Target, a YmaF family protein from Eubacteriales (possibly a single domain of it): MCSEETKGQGRFYPHVHEVLGSTQLTGSCCEAPHNHRFATVTGDAIKRGNNHVHKIEFGTDTFDDHEHSFCGETSPAVFISKTRHVHYIKGYTTTDDGHKHEFRVGTLIDNPIECR

Starting binder, a 122-residue nanobody: QVQLQESGGGLVQAGGSLRLSCAASGTIDDFDIMGWYRQAPGKERELVASIIDEIYTDYADSVKGRFTISRDNAKNTVYLQMNSLKPEDTAVYYCAVNLFSGHYYYDENKYWGQGTQVTVSS

The two are predicted to dock like this:
């Protein structure tokens, strides 16, 4: 099921990005530093002028009886070719067990949700 | 709060070059988006180029290959090198910064310079 493009300004497809990542290490003075892993899929594209962003949210794995989460949005698209792009994501997780973790990751390339 | 000051505009012959500069006051993070927009008389303001950190760039199709955006994070300054200028590039060029909240880019955290005129004579 493919739809016609809407206008002369570049085509805008419904799509998502997979995200796999790890937080940076954080630790206390008396214990070894640790990190957490996460895997998620962004929400659909949200138009921003001639570019777009995606909603992202995740929960990390559980380590040492705690976990963290994040909710926010990606950077605008960064094109790696004329037709393919990624987004960057940076932030701090929620605080749990008295600490939070910084993270900085890129998405996988764009994957369409429906035909265009 | 960010204040932006553009410089480098002026009158140039078609085929010529100009380099715009925009210095930002206040705290700018590498994830904050810096960019250039332009507005010709009777037209809407359009994105020309944007940059995240010093390396992640995006350009309007009409300027690709002719314009280059760059950014010096240490100086909180963004540049637009404009080569092979055409009369169609005549516009007021605005520097913009969209601050990242740590979660989202909100419209209320987008700041604009006062603009600098670029005029390309044929």
């Amino acid at each position: 099921m493919c739809s016609e493009e809407t206008k002369g300004q570049g085509r805008f497809y419904p799509h998502v990005h997979e995200v796999l990542g790890s937080t940076q290490l954080t630790g206390s003075c008396c214990e070894a530093p640790h990190n957490h892993r996460f895997a998620t899929v962004t929400g659909d594209a949200i138009k921003r002028g001639n570019n777009h962003v995606h909603k992202i949210e995740f929960g990390t794995d559980t380590f040492d009886d705690h976990e963290h989460s994040f909710c926010g949005e990606t950077s605008p698209a960064v094109f790696i070719s004329k037709t393919r792009h990624v987004h960057y994501i940076k932030g701090y997780t929620t605080t749990d067990d008295g600490h939070k973790h910084e993270f900085r990751v890129g998405t996988l390339i764009d994957n369409p949700i429906e035909c265009r | 709060q960010v204040q932006l000051q553009e410089s480098g505009g002026g009158l140039v012959q078609a085929g010529g070059s100009l380099r715009l500069s925009c210095a930002a006051s206040g705290t700018i993070d590498d994830f904050d988006i810096m960019g250039w927009y332009r507005q010709a008389p009777g037209k809407e303001r359009e994105l020309v180029a944007s940059i995240i950190d010093e390396i992640y760039t995006d350009y309007a199709d009409s300027v690709k290959g002719r314009f280059t955006i760059s950014r010096d994070n240490a100086k909180n300054t963004v540049y637009l090198q404009m080569n092979s200028l055409k009369p169609e590039d005549t516009a007021v060029y605005y520097c913009a910064v969209n601050l990242f909240s740590g979660h989202y880019y909100y419209d209320e955290n987008k700041y604009w310079g006062q603009g600098t005129q670029v005029t390309v004579s044929s």

The site comprised strand residues of the target, including Phe70 to Glu73, Tyr88 to Gly91 and Arg104, and loop residues, including Asn50 and Thr74 to Val78. Numbering is sequential along each chain and follows no antibody scheme. All structures and outcomes were computed, and none has been checked by experiment.

In the starting model, the binder's CDR1 formed salt bridges from Asp29 to target Lys90 and from Asp30 to target Lys90 and Arg104, while its Phe31 lay against target Tyr88, Ile89 and Lys90 and its Ile33 against target Pro76. CDR2 reached target Tyr88 through Tyr56 and target Asn51 through Asp58. In CDR3, His103, Tyr104 and Tyr105 ran along the target from Phe70 to Pro76. Each step made substitutions in the parent, the best design up to that point.

## Step 1: positions 29 and 31

For D29E with F31Y, predicted binding worsened. No reliable pose emerged, so the new contacts were unknown. Glutamate lengthened the acidic side chain that had paired with target Lys90, and tyrosine added a hydroxyl to the ring resting on target Tyr88 and Ile89. Either could have disturbed a close fit.

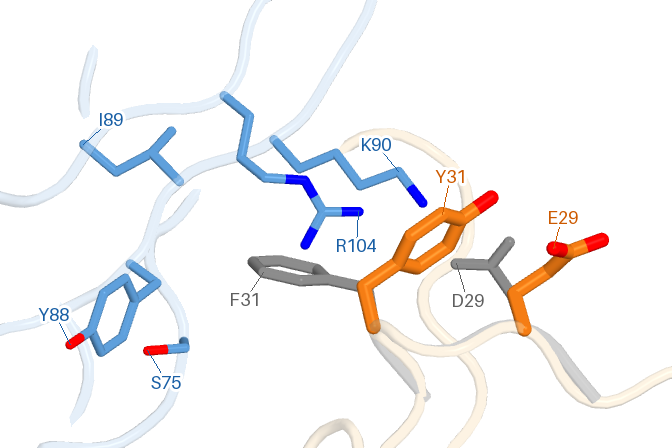
F31Y and D29E superposed on the parent's pose near target Tyr88, Ile89 and Lys90, with old side chains gray, new ones orange and target residues blue. Dashes in these pictures mark polar contacts in a single prediction; a bond that most other predictions lack is treated as absent in the text.

## Step 2: positions 29 and 105

The D29G and Y105F variant was predicted to bind more weakly than the parent, and could not be placed with confidence. Glycine removed a carboxylate that had engaged target Lys90. Phenylalanine retained the ring that had covered target Glu73, Ser75 and Pro76, but lacked its hydroxyl. The two losses could not be separated.

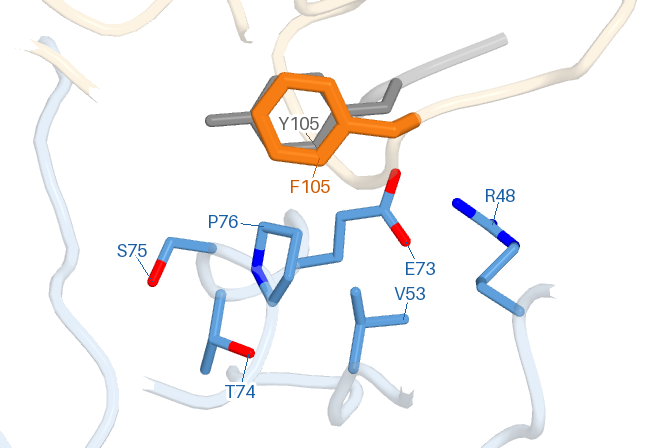
Y105F superposed on the parent's pose near target Arg48, Glu73, Ser75 and Pro76.

## Step 3: position 104

The model indicated that Y104I weakened the interface, leaving the pose uncertain. The binder's Tyr104 had lain over target Cys71, Gly72 and Glu73. Glycine leaves the backbone of a strand exposed, and a flat ring probably covered that surface better than branched isoleucine could.

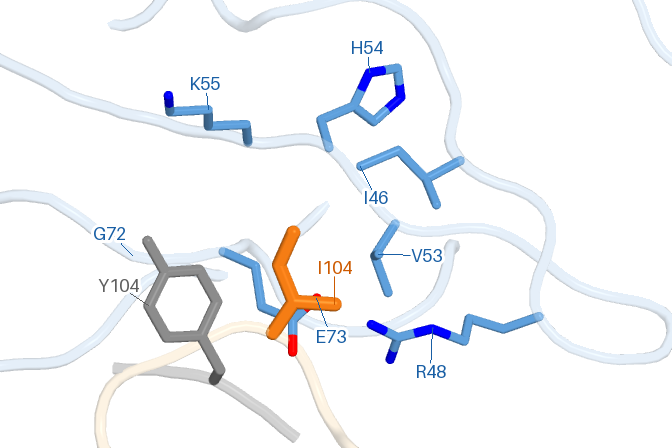
Y104I superposed on the parent's pose near target Gly72 and Glu73.

## Step 4: position 56

As far as predicted binding went, Y56D was detrimental, and no dependable pose was obtained. The binder's Tyr56 had rested against target Tyr88. Aspartate offered a charge beside this largely nonpolar patch, where the cost of shedding water may have gone unrepaid.

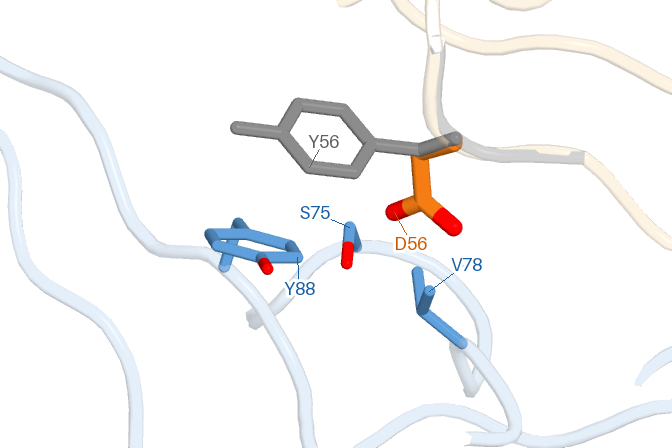
Y56D superposed on the parent's pose near target Val78 and Tyr88.

## Step 5: position 105

With Y105N, computed binding worsened and the binder's placement became unclear. Its Tyr105 had hydrogen bonded through the backbone to target Arg48 and Glu73 and covered target Glu73, Ser75 and Pro76. Asparagine could in principle keep backbone bonds, so the missing tyrosine side chain was the likelier cause.

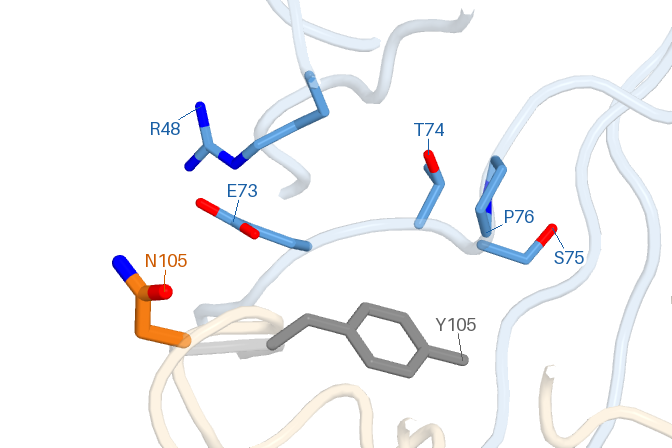
Y105N beside target Arg48, Glu73, Ser75 and Pro76.

## Step 6: positions 30 and 104

Against the parent, the D30E and Y104F variant was expected to bind more weakly, and it lacked a trustworthy pose. Both substitutions were conservative: one lengthened the acid bridging target Lys90 and Arg104, and the other took the hydroxyl from the ring over target Gly72. Preserving charge and aromatic character was apparently not enough.

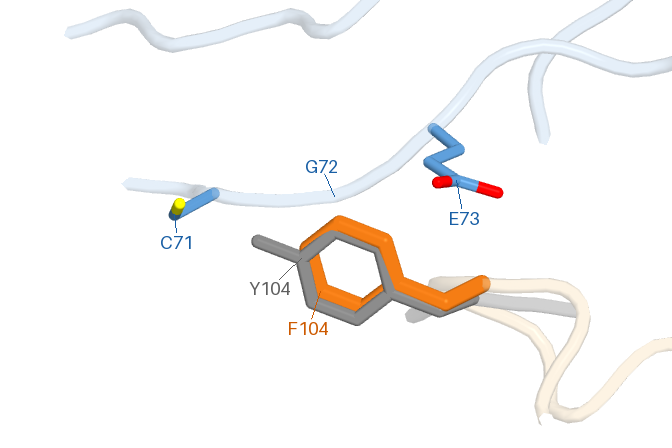
Y104F beside target Cys71, Gly72 and Glu73.

## Step 7: positions 58 and 100

The model indicated that D58Y with F100W greatly strengthened the interface. The binder's Asp58 had hydrogen bonded to target Asn51, whereas Tyr58 lay against that residue and bonded to the backbone of target Asn50. Its Phe100 had only grazed target Glu73 and Lys90, whereas Trp100 made firm contact with Glu73.

The larger side chains plausibly filled space at separate parts of the site, although neither could be credited alone. The gain came despite the binder's Tyr105 leaving target Ser75 and Pro76. This variant became the parent.

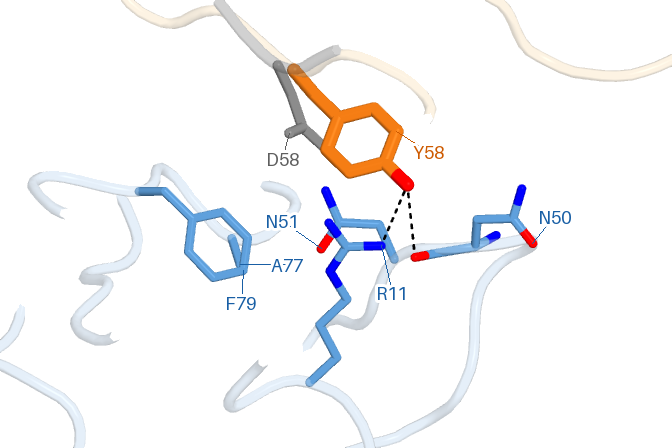
D58Y beside target Asn50 and Asn51.

## Step 8: position 56

For predicted binding, Y56V was highly beneficial. The binder's Tyr56 had by then rested on target Val78 and Tyr88, while valine merely brushed Val78. The new contacts came from its neighbours: Ile55 met target Val78, and Thr57 settled on target Pro76 and bonded through its backbone to target Asn51. The binder's Tyr58 gave up its bond to target Asn50 and its contact with Asn51, though it still lay against Asn50.

Removing the bulky ring seemed to let CDR2 seat differently. Unlike the aspartate tried earlier, valine was uncharged and suited to nonpolar surroundings. Y56V was carried forward with D58Y and F100W.

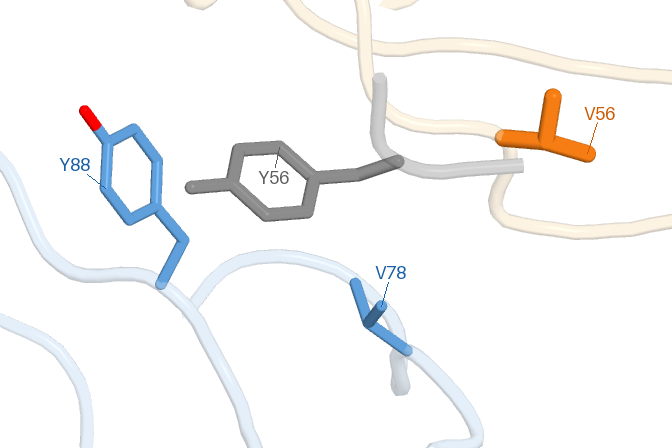
Y56V beside target Val78 and Tyr88.

## Step 9: positions 31 and 100

When F31P was combined with W100F, predicted binding worsened sharply and no convincing pose remained. Proline constrained the CDR1 backbone and removed a ring that now touched target Ser75 as well as Tyr88, Ile89 and Lys90. The return to phenylalanine also withdrew the indole from target Glu73, so both may have contributed.

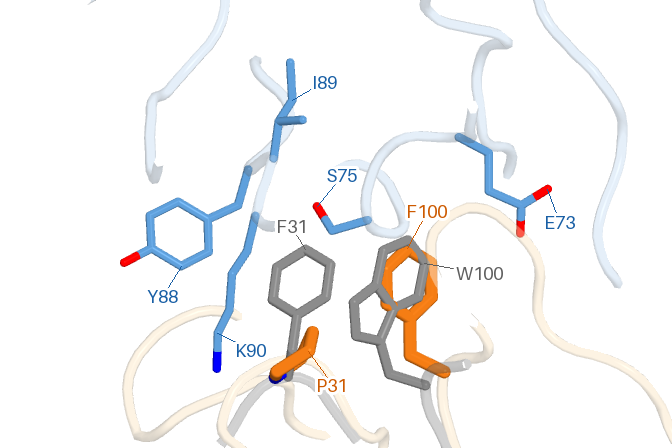
F31P and W100F superposed on the parent's pose near target Glu73, Tyr88 and Lys90.

## Step 10: positions 31 and 103

The F31W and H103T variant was predicted to bind far more weakly than the parent. The binder's Trp31 kept the contacts with target Tyr88 to Lys90 but missed Ser75. Its Thr103 still touched target Phe70 and paired backbones with Glu73, but lacked histidine's hydrogen bond to the Cys71 backbone.

CDR2 also shifted: Val56 moved onto target Val78 and Tyr88, while Ile55 and Thr57 lost the contacts gained in step 8. The cost may therefore have been spread over all three loops.

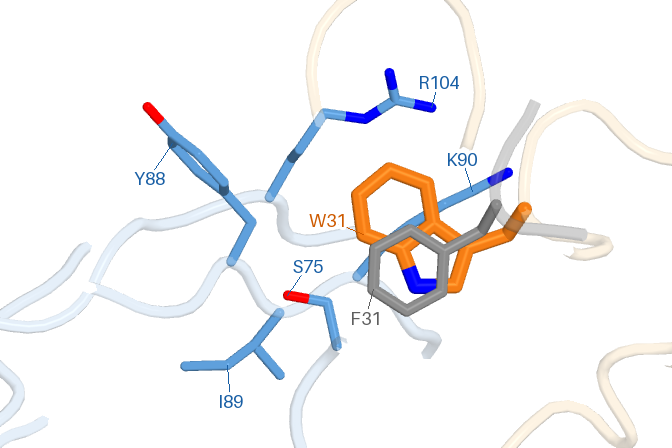
F31W beside target Ser75, Tyr88, Ile89 and Lys90.

## Step 11: position 52

According to the model, I52S severely weakened the interface. The binder's Ile52 had leaned on target Tyr88, and serine made no persistent contact with the target. As this was the only substitution, it suggested that the aromatic ring needed a sizeable nonpolar partner here.

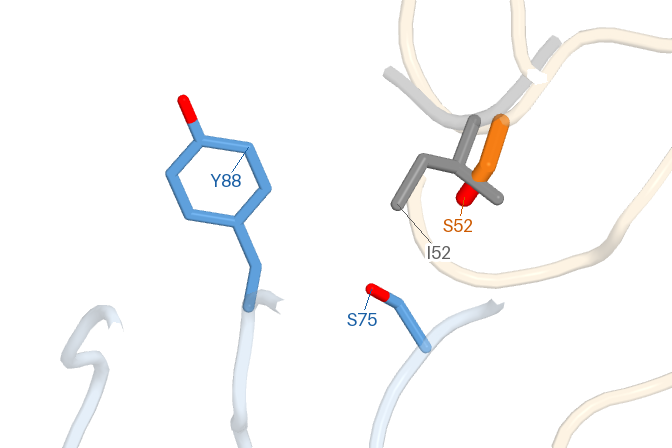
I52S beside target Ser75 and Tyr88.

## Step 12: positions 30 and 52

In terms of computed binding, D30Y with I52V was strongly detrimental, and the pose was unresolved. Tyrosine could not reproduce aspartate's salt bridges to target Lys90 and Arg104, and valine offered less reach toward target Tyr88. The lost charge was the more drastic chemical change, but its effect was not isolated.

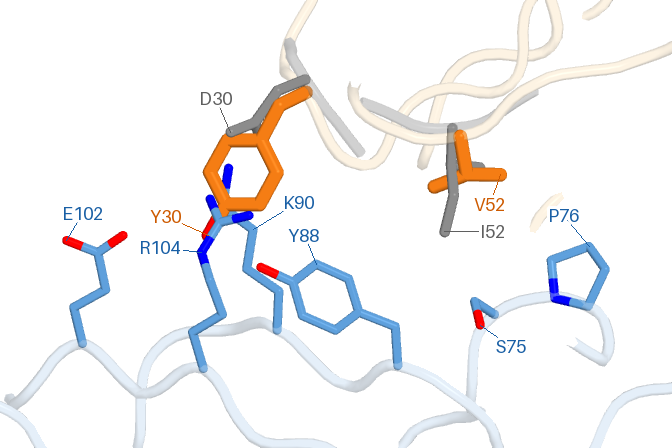
D30Y and I52V superposed on the parent's pose near target Tyr88, Lys90 and Arg104.

## Step 13: positions 52 and 57

For I52K with T57F, predicted binding fell steeply. The binder's Lys52 touched target Ser75 instead of Tyr88. Its Phe57 covered target Pro76 and Val78 but lacked threonine's backbone bond to target Asn51. The added nonpolar contact apparently did not compensate, and the loss at Tyr88 echoed step 11.

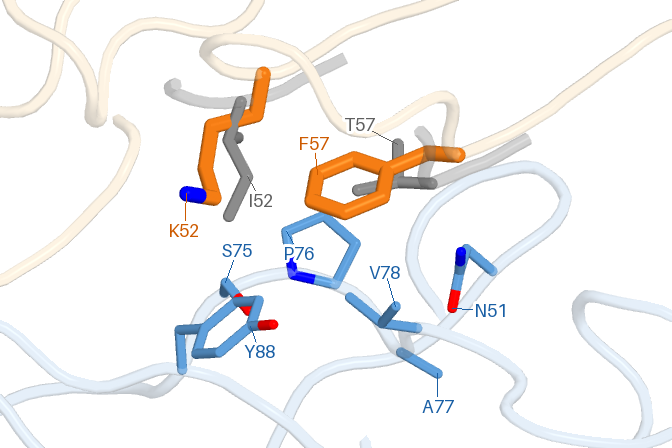
T57F and I52K beside target Asn51, Ser75, Pro76, Val78 and Tyr88.

## Step 14: positions 29 and 56

Relative to the parent, the D29N and V56A variant was expected to bind much more weakly. The binder's neutral Asn29 lost the salt bridge to target Lys90 and found no lasting replacement. Its Ala56 touched target Tyr88, but Ile55 left target Val78 and Thr57 left target Asn51 and Pro76. Small size alone may thus not explain valine's advantage, although the missing charge confounded the comparison.

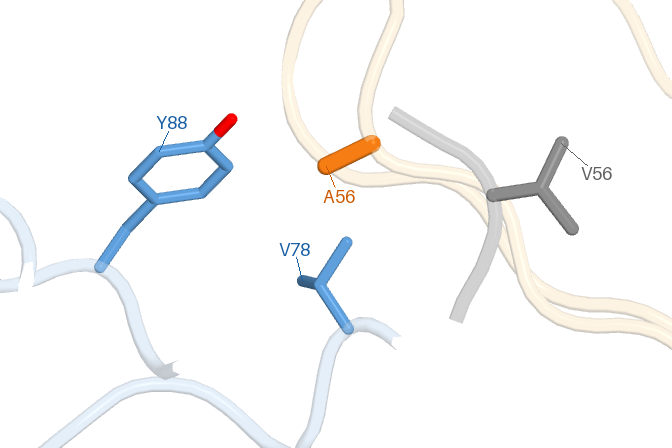
V56A beside target Val78 and Tyr88.

## Step 15: positions 102 and 104

The model indicated that G102R with Y104F greatly weakened the interface, and it settled on no clear pose. The binder's Gly102 had lightly touched target Phe70, Lys90 and Gly91, where arginine might have been crowded or repelled by the lysine. Y104F again removed the hydroxyl from the ring on target Gly72 and Glu73, but as in step 6 it was not tested alone.

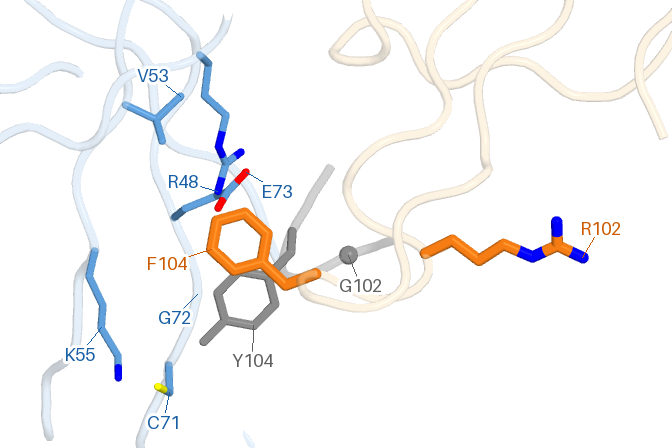
Y104F and G102R superposed on the parent's pose near target Cys71, Gly72 and Glu73.

## Step 16: position 105

For binding as modelled, Y105H was very detrimental, leaving no credible pose. In this parent, the binder's Tyr105 held the target only through a backbone bond to Glu73, which histidine could also have made. The contacts therefore did not explain the result, though tyrosine may have supported the shape of CDR3.

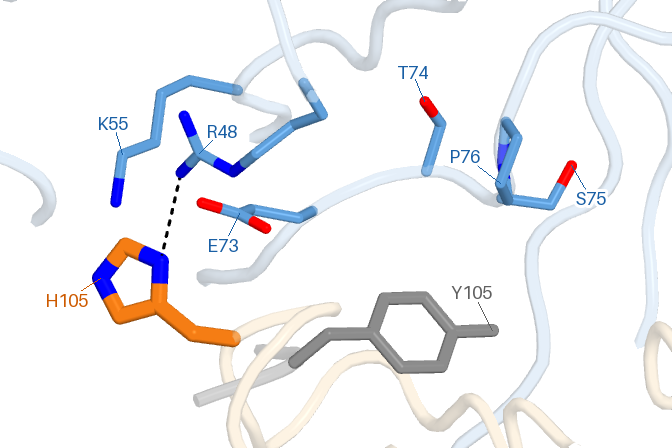
Y105H beside target Arg48, Glu73 and Ser75.

## Step 17: positions 57 and 100

With T57R and W100D, predicted binding deteriorated greatly and the binder could not be positioned reliably. Arginine put a long, charged side chain where threonine had fitted against target Pro76. Aspartate replaced the indole on target Glu73 with a like charge, so both crowding and repulsion were plausible.

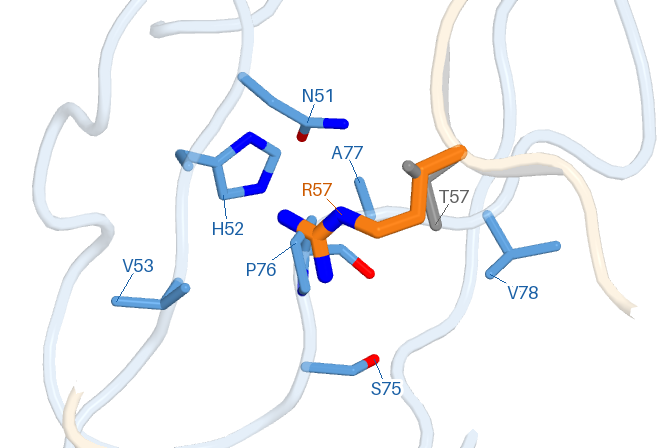
T57R superposed on the parent's pose near target Asn51, Pro76 and Val78.

## Step 18: positions 31 and 58

The F31W and Y58N variant was predicted to bind more weakly than the parent. The binder's Trp31 again missed target Ser75. Its Asn58 hydrogen bonded to target Asn50 and Asn51, where tyrosine had simply rested on Asn50, and its Tyr59 gained a backbone bond to Asn50.

However, the binder's Val56 moved onto target Val78 and Tyr88, while its Ile33 left target Pro76, Ile55 left target Val78, and Thr57 lost its bond to target Asn51. The new polar contacts seemed not to repay these losses.

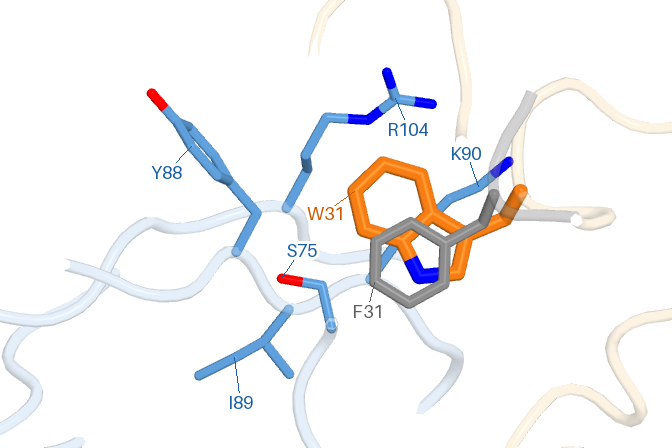
F31W beside target Ser75, Tyr88, Ile89 and Lys90.

## Step 19: positions 100 and 103

The model indicated that W100L with H103Y weakened the interface severely, with no well-defined pose. Leucine offered less surface than tryptophan to target Glu73. The binder's His103 had touched target Phe70 and bonded to the backbones of Cys71 and Glu73, an arrangement the longer tyrosine may not have fitted.

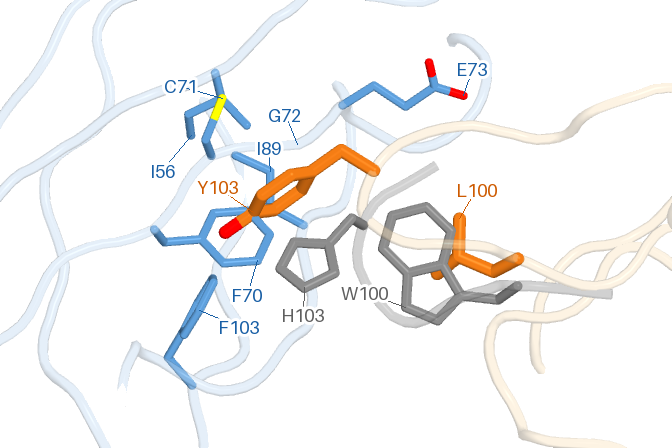
H103Y and W100L superposed on the parent's pose near target Phe70, Cys71 and Glu73.

## What the predictions favored

The best design was that of step 8, carrying Y56V, D58Y and F100W. It had a confidently modelled interface and was predicted to bind far better than the starting nanobody.

Its sequence was: QVQLQESGGGLVQAGGSLRLSCAASGTIDDFDIMGWYRQAPGKERELVASIIDEIVTYYADSVKGRFTISRDNAKNTVYLQMNSLKPEDTAVYYCAVNLWSGHYYYDENKYWGQGTQVTVSS

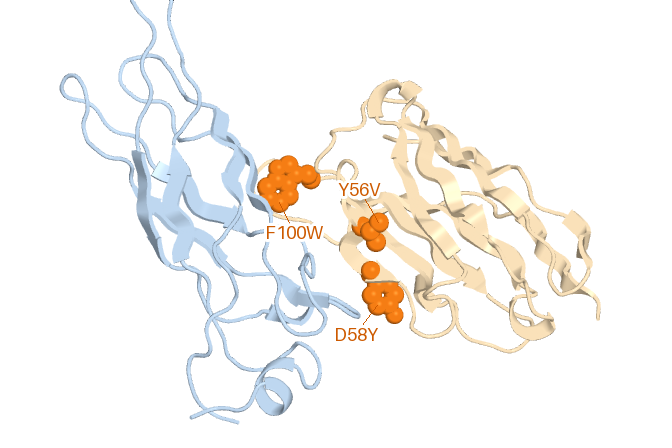
The final complex, with the target pale blue, the binder pale orange and the side chains that differ from the start as orange spheres.

At target Lys90 and Arg104, the predictions favored aspartates at binder positions 29 and 30. Around target Tyr88, they favored phenylalanine at 31 and isoleucine at 52. Along target Phe70 to Glu73, they favored a CDR3 with Trp100, Gly102, His103, Tyr104 and Tyr105, combining flat rings with hydrogen bonds to the strand's backbone. Many of these preferences rested on paired substitutions, and only positions 52, 56, 104 and 105 were tested singly.

At the target's loops, the preferred binder had a compact, nonpolar valine at 56, with Ile55 on target Val78, Ile33 and Thr57 on target Pro76, the Thr57 backbone bonded to target Asn51, and Tyr58 on target Asn50. The binder's Lys64 remained near the like-charged target Arg11, an untested possible liability.

The predictions argued against removing the CDR1 acids, placing a polar residue at 52 or an acid at 56, and replacing the CDR3 tyrosines. They also disfavored variants that gained contacts at position 56 or 58 while dislodging the binder's Ile55 and Thr57.